The starting design was an 87-residue minibinder that laid two helices against a largely hydrophobic patch on its target, a hydrogenase maturation protease.

Target sequence: MEETAATLILGVGNVALGDEGFGIHVARRIKEIGVSDNVKVEAGGVAGFDLLGLLPGVERLVIVDVMDADMPPGEIGWFELDKDFKSSEASKLSFHQVGVVELLQIAGVIGLKPKVEFLVTRPTRIEWSFELSADVQQAADKAVQHLQRLFPRRAA

Starting binder: MKRKFSEKRRIKILLRFIRRLKERLKKNKGSKEAKKALKKLLKLFMRYSSSPEVREVVEKALDKLLDKDFDDDDIEEIFEILLEFLE

Computed backbone of the complex, before any changes:
């Protein structure tokens, strides 16, 4: 595998709403640990419009978030937009507040069409809290390990 | 995120998209898609703009875009209106 794609890992969500902080917690941990040089990590700080400025040069976009999907508690799921489901199936992409799918549609009109992948877990507790539930913390650990395997630091 | 985009950089992003949408309309392909995308783009920009003066100019551009007789010249006018703020 000789492909050196520019990858953006984007953690989204809300750290103040319990399990809705999953994507941000995962992204923060990966940013602290470090990943391969061709991978950028953004943890929740990119406001919607500003994401458009980050997409040029990105060939692979990995969005880390919660999803109301039929999956075991504590497990992670990985799927690709337009392979495992279409963007027209917005109910499956009912991610909170950020409007990332809308941004991708706008970006696509000008030729910015990265491969979009979702790393997700099923939330079990959404309430005012800065802590993940036990199940989602387990999923966060798995997600971090998975991303480290996919994008190992060069020195590893 | 530690990186914050200035209002000027956001305008440059906006103009890049408008220029590409203009190119798409000239090809007479996806003009309906391009108009819809431009409308969404302007509304999104308005949400994150911090300058009342820039917001007013972008509002004028959005009003022009909602005109029933929208065409390629309208996109060029929107581009020119916004470009003045880069200079």
């Amino acid at each position: 595998m000789e492909e050196t794609a520019a990858t953006l890992i984007l953690g989204v969500g809300n750290v103040a709403l319990g399990d809705e902080g999953f994507g941000i917690h995962v992204a923060r941990r990966i940013k602290e640990i470090g990943v391969s040089d061709n991978v950028k990590v953004e943890a929740g700080g990119v406001a919607g419009f500003d994401l458009l400025g980050l997409l040029p040069g990105v060939e692979r976009l990995v969005i880390v978030d919660v999803m109301d999907a039929d999956m075991p508690p504590g497990e992670i799921g990985w799927f690709e937009l337009d392979k495992d489901f279409k963007s027209s199936e917005a109910s499956k992409l009912s991610f909170h507040q950020v409007g990332v799918v809308e941004l991708l549609q706008i970006a696509g009109v000008i030729g910015l069409k990265p491969k979009v992948e979702f790393l997700v877990t099923r939330p079990t507790r959404i309430e005012w809290s800065f802590e993940l539930s036990a199940d989602v913390q387990q999923a966060a650990d798995k997600a971090v390990q998975h991303l480290q395997r996919l994008f190992p630091r060069r020195a590893a | 995120m530690k990186r914050k985009f200035s209002e000027k950089r956001r305008i440059k992003i906006l103009l890049r998209f408008i220029r590409r949408l203009k190119e798409r309309l000239k090809k007479n392909k996806g003009s309906k898609e391009a108009k819809k995308a431009l409308k969404k783009l302007l509304k999104l920009f308005m949400r994150y703009s911090s300058s009342p003066e820039v917001r007013e100019v972008v509002e004028k551009a959005l009003d022009k875009l909602l005109d029933k007789d929208f065409d390629d010249d309208d996109i060029e006018e929107i581009f020119e209106i916004l470009l003045e703020f880069l200079e």

The target's Phe49 sat among binder residues Arg10, Ile13 and Leu14 from helix 1 and Leu41, Leu44, Phe45 and Tyr48 from helix 2. Further along, the binder's Phe17, Arg20, Leu21, Ala37 and Lys40 covered the target helix carrying Ile106, Val109 and Ile110. All structures and shifts in binding described here were computed from modelled interfaces, not measured.

Step 1, L14N in helix 1, was predicted to destabilize the complex severely. Leu14 had rested against the target's Phe49, and with asparagine the binder could not be placed reliably. A polar amide was probably a poor neighbour for that ring, since burying it costs hydrogen bonds to water. The starting design remained the incumbent, the best so far.

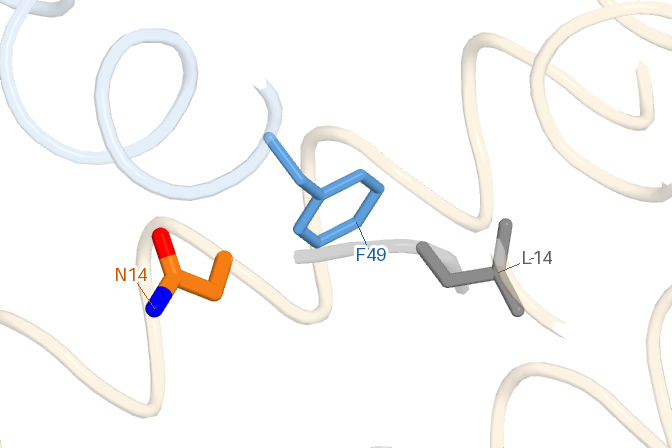
L14N laid onto the earlier pose, with the old side chain in gray, the new one in orange and the target's Phe49 in blue. Dashes in these pictures mark polar contacts in a single prediction; the discussion ignores those that don't recur across predictions.

In step 2, F45I in helix 2 gave much lower predicted affinity. Phe45 had also touched the target's Phe49, and again no dependable pose emerged. Isoleucine is hydrophobic but shorter and branched near the backbone, so shape and reach seemed to matter here.

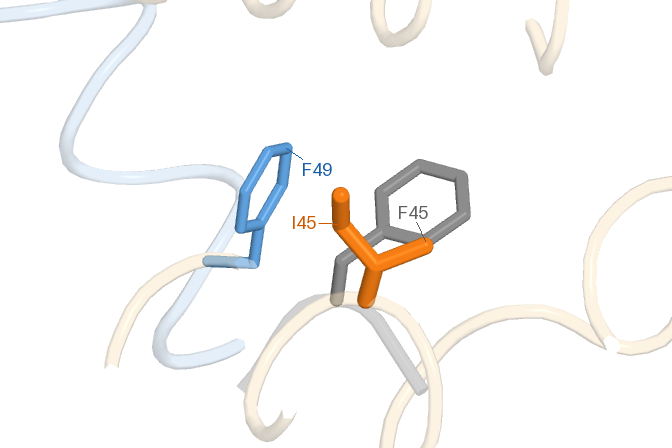
F45I superimposed on the earlier pose, beside the target's Phe49.

Step 3 tried A37E in helix 2, and the modelled interface deteriorated. The small alanine had fitted against the target's Val109. The variant's placement was uncertain, but a longer, charged side chain plausibly suited that close, nonpolar contact badly.

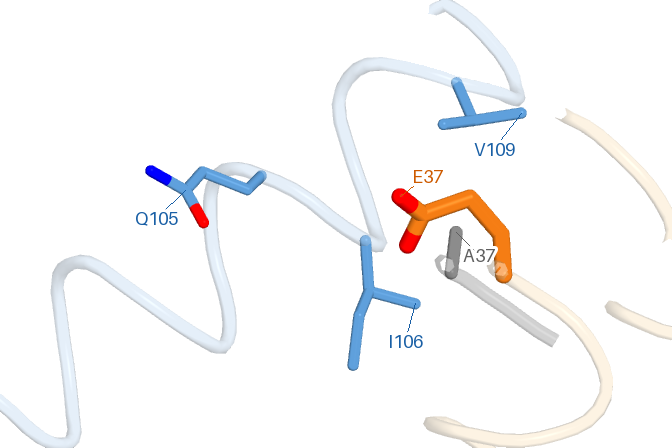
A37E with target residues Gln105, Ile106 and Val109.

Y48A in helix 2, step 4, was predicted to stabilize the complex. Tyr48 had lain across the target's Ala47, Gly48 and Phe49, whereas alanine only grazed Phe49. Elsewhere, the binder's Lys40 gained a hydrogen bond to target Gln105, and its Phe17 lost touch with target Ala107. Removing the bulky ring may have let the helices settle more comfortably. This variant became the incumbent.

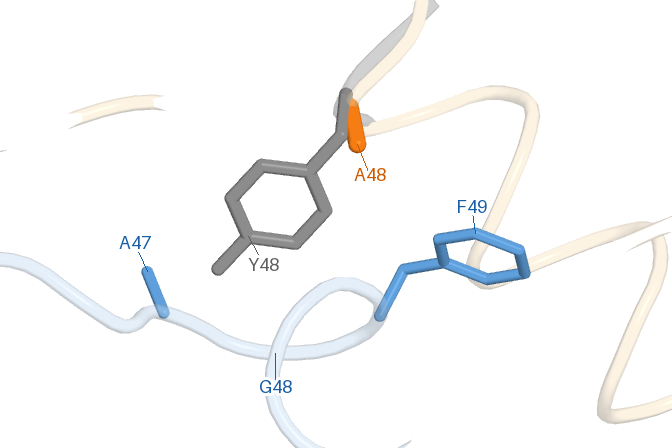
Y48A beside the target's Ala47, Gly48 and Phe49.

Step 5, R3Y in the N-terminal loop, left predicted affinity about level. Arginine had merely brushed the target's Gly45 and Val46, while tyrosine lay against its Glu42, Val46, Asp50 and Leu54. However, binder Ile13 parted from target Leu52, binder Phe17 from target Ile106, and the Lys40 hydrogen bond disappeared. Gains and losses may have cancelled, and the change was dropped.

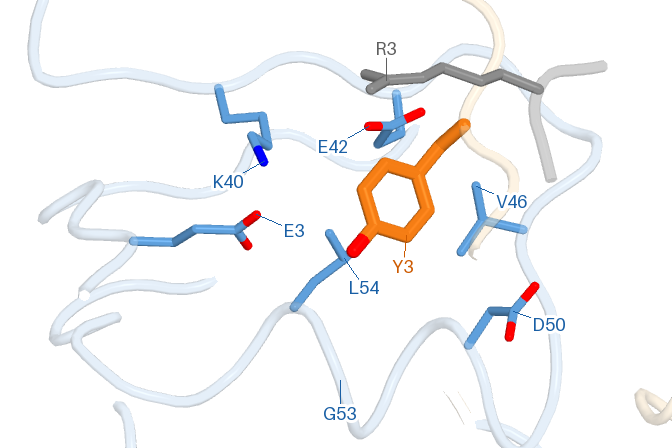
R3Y with the old binder laid onto the new pose, near target residues including Glu42, Val46, Asp50 and Leu54.

With F17Y in helix 1, step 6, the modelled interface improved. Phenylalanine had nestled among the target's Leu52, Ile106, Ile110 and Leu112. Tyrosine kept most of those neighbours, exchanged Leu112 for Ala107 and formed a hydrogen bond to the backbone of Leu52. The likely benefit was a polar anchor added without giving up the aromatic ring. F17Y was carried forward alongside Y48A.

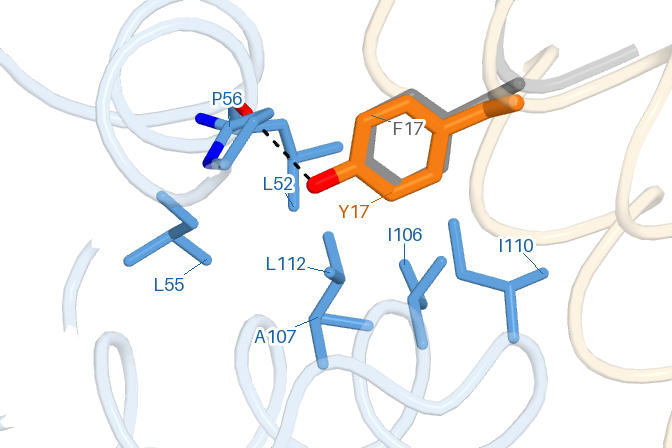
F17Y among target residues including Leu52, Ile106, Ala107 and Ile110.

Step 7 repeated F45I on the new incumbent, and predicted affinity was far lower. Where phenylalanine had met the target's Phe49, isoleucine found no lasting partner, supporting the idea that it lacked the reach. The binder's Arg20 also lost its hydrogen bond to the backbone of target Ile110, although its Arg24 came to rest on that residue.

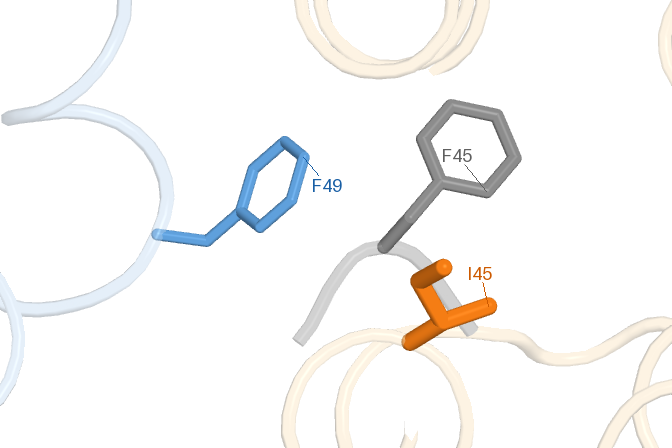
F45I next to the target's Phe49.

Step 8, R10Y in helix 1, was predicted to destabilize the complex. Arginine had lain along the target's Phe49 while forming a salt bridge with Asp50. Tyrosine touched both but offered Asp50 only a neutral hydrogen bond. Among other shifts, binder Arg9 took up a salt bridge to Asp50, and binder Leu44 left Phe49. Positive charge apparently served better at position 10 itself.

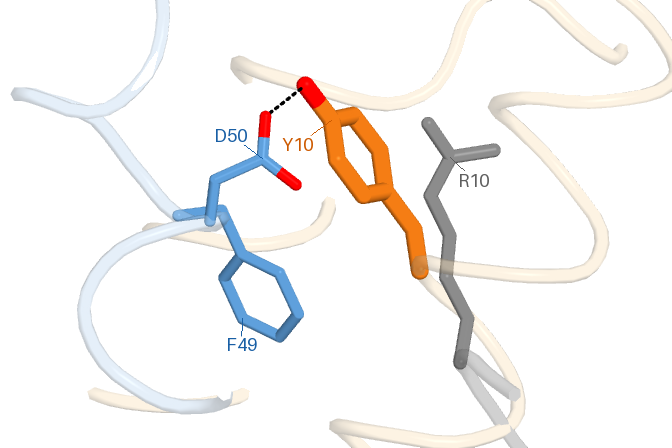
R10Y with the target's Phe49 and Asp50.

After L14P in step 9, the modelled interface deteriorated sharply. Leucine's contact with the target's Phe49 gave way to a complex with no trustworthy arrangement. Proline lacks a backbone amide hydrogen and probably distorted helix 1, besides removing, as asparagine had, a well-fitted hydrophobic side chain.

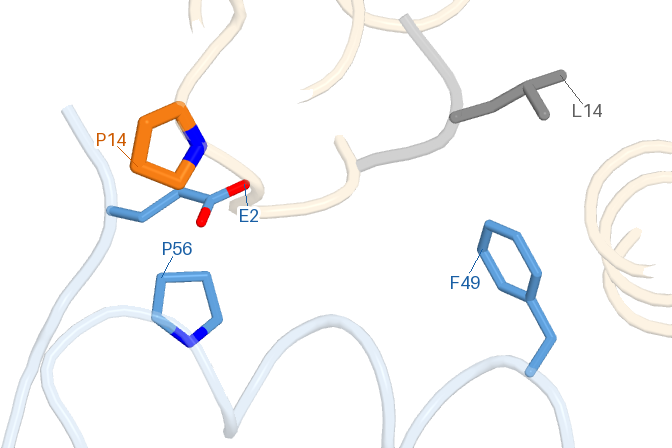
L14P laid onto the earlier pose, with the target's Glu2, Phe49 and Pro56.

Step 10 brought L44H in helix 2, and predicted affinity was higher. Histidine preserved leucine's contacts with the target's Phe49 and Leu103 and added a hydrogen bond to Glu102. Its ring, able both to pack and to donate a hydrogen bond, seemed suited to this border between nonpolar and acidic surface. L44H joined Y48A and F17Y in the incumbent.

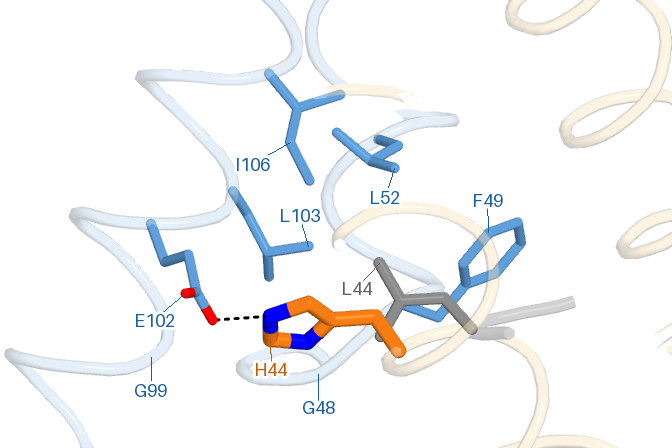
L44H among target residues including Phe49, Glu102 and Leu103.

Step 11, F45L, lowered predicted affinity. Leucine still reached the target's Phe49, but binder Leu14 no longer did, and binder Phe5 came away from target Asp50 and Leu54. The penalty was milder than with isoleucine, suggesting that leucine partly filled the space but could not support the cluster as the aromatic ring had.

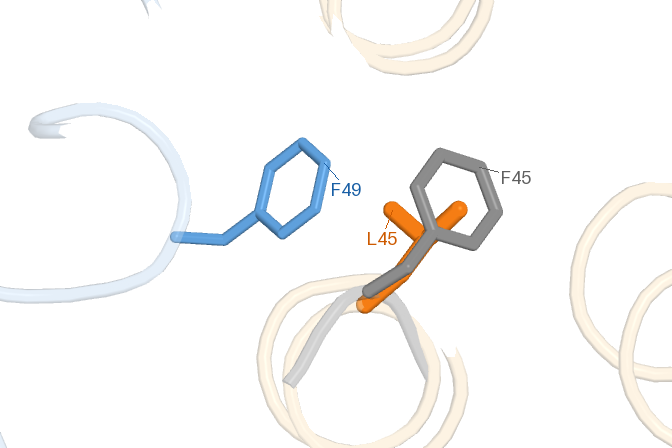
F45L beside the target's Phe49.

K2R in the N-terminal loop, step 12, made no appreciable difference to the modelled interface. Lysine had only skimmed the target's Gly45, and arginine held no consistent contact. The swap conserved charge at a peripheral position, and the incumbent stood.

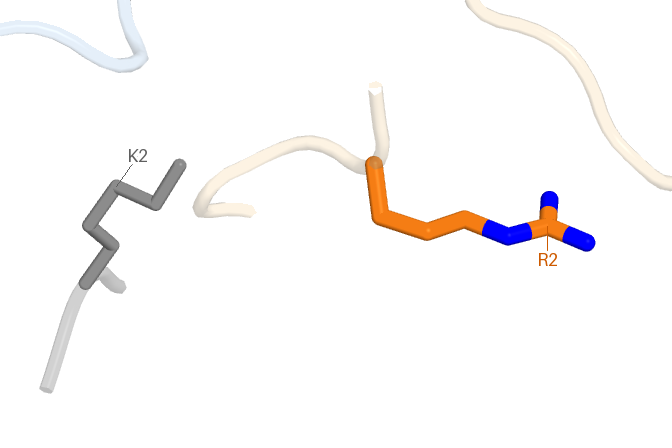
K2R with the old binder laid onto the new pose and no target residue close enough to draw.

In step 13, R3I left predicted affinity essentially unchanged. Neither side chain at this loop position engaged the target steadily. Binder Arg9 gained a salt bridge to target Asp50, while binder Phe5 lost its contacts and binder Tyr17 slipped off target Ile106. These shifts had no evident net effect, and the change was not kept.

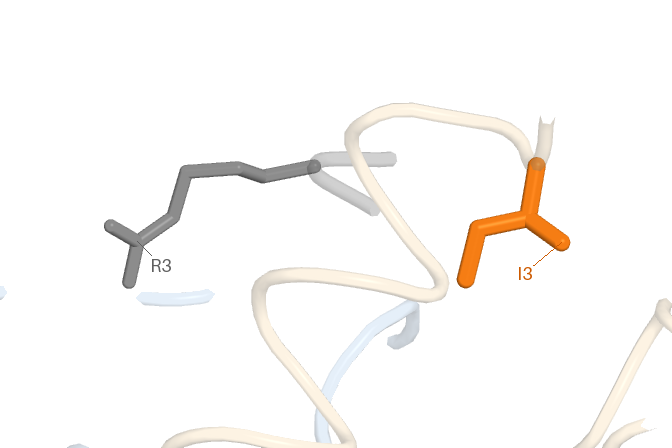
R3I with the old binder overlaid on the new pose and no target residue within drawing range.

Step 14, F5P in the same loop, was predicted neither to stabilize nor to destabilize the complex. Phenylalanine had leaned on the target's Asp50 and Leu54, whereas proline made no persistent contact, and binder His44 lost touch with target Phe49. The contacts alone did not explain this tolerance, though the loop's packing may have been worth little. Phe5 stayed.

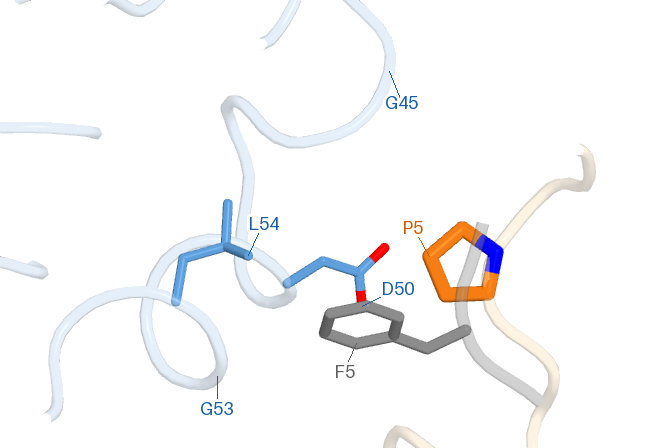
F5P with the target's Gly45, Asp50, Gly53 and Leu54.

With R20M in helix 1, step 15, the modelled interface held steady. Methionine retained arginine's packing against the target's Ile110 but gave up the hydrogen bond to its backbone. That bond perhaps added little at the rim, where water competes. The incumbent kept Arg20.

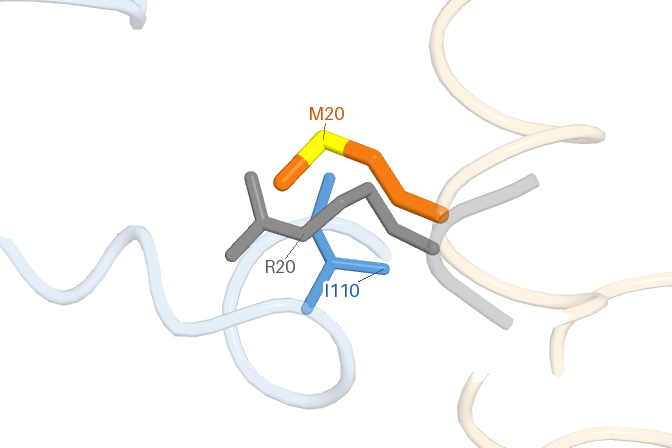
R20M beside the target's Ile110.

Step 16 tried A48L in helix 2, and predicted affinity was about the same. Leucine touched the target's Phe49, as alanine by then did, while binder His44 lost its contact with that ring. The position evidently had room for a medium aliphatic side chain without profiting from it, so alanine remained.

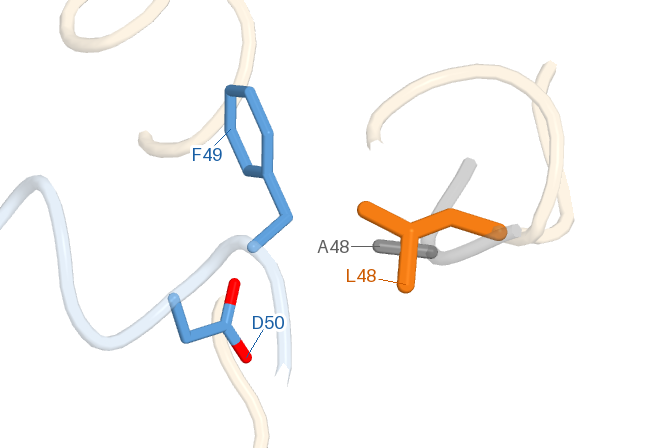
A48L with the target's Phe49 and Asp50.

The best design overall combined F17Y, L44H and Y48A. Its interface was modelled with confidence, and its predicted affinity was far higher than that of the starting design.

Final binder: MKRKFSEKRRIKILLRYIRRLKERLKKNKGSKEAKKALKKLLKHFMRASSSPEVREVVEKALDKLLDKDFDDDDIEEIFEILLEFLE

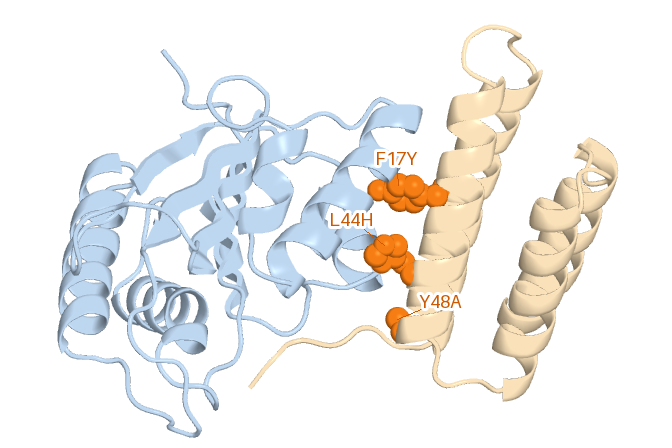
The whole final complex, with the target in pale blue, the binder in pale orange and the side chains that differ from the start as orange spheres.

For this target, the predictions favored a hydrophobic enclosure around its Phe49. On the binder, that meant leucine at 14 and phenylalanine at 45, flanked by Ile13 and Leu41, which were never varied, and arginine at 10 to pair with the target's Asp50. They also favored side chains that packed and hydrogen bonded at once: tyrosine at 17 toward the backbone of target Leu52, and histidine at 44 toward target Glu102. Alanine suited position 37 against target Val109, and alanine or leucine suited 48.

The binder choices to avoid were asparagine or proline at 14, aliphatic substitutes at 45, glutamate at 37, and tyrosine at 10 or 48. The changes tried in the N-terminal loop and at position 20 hardly moved predicted affinity, so the predictions favored careful fit and chemistry in the core over extra contacts at the edge.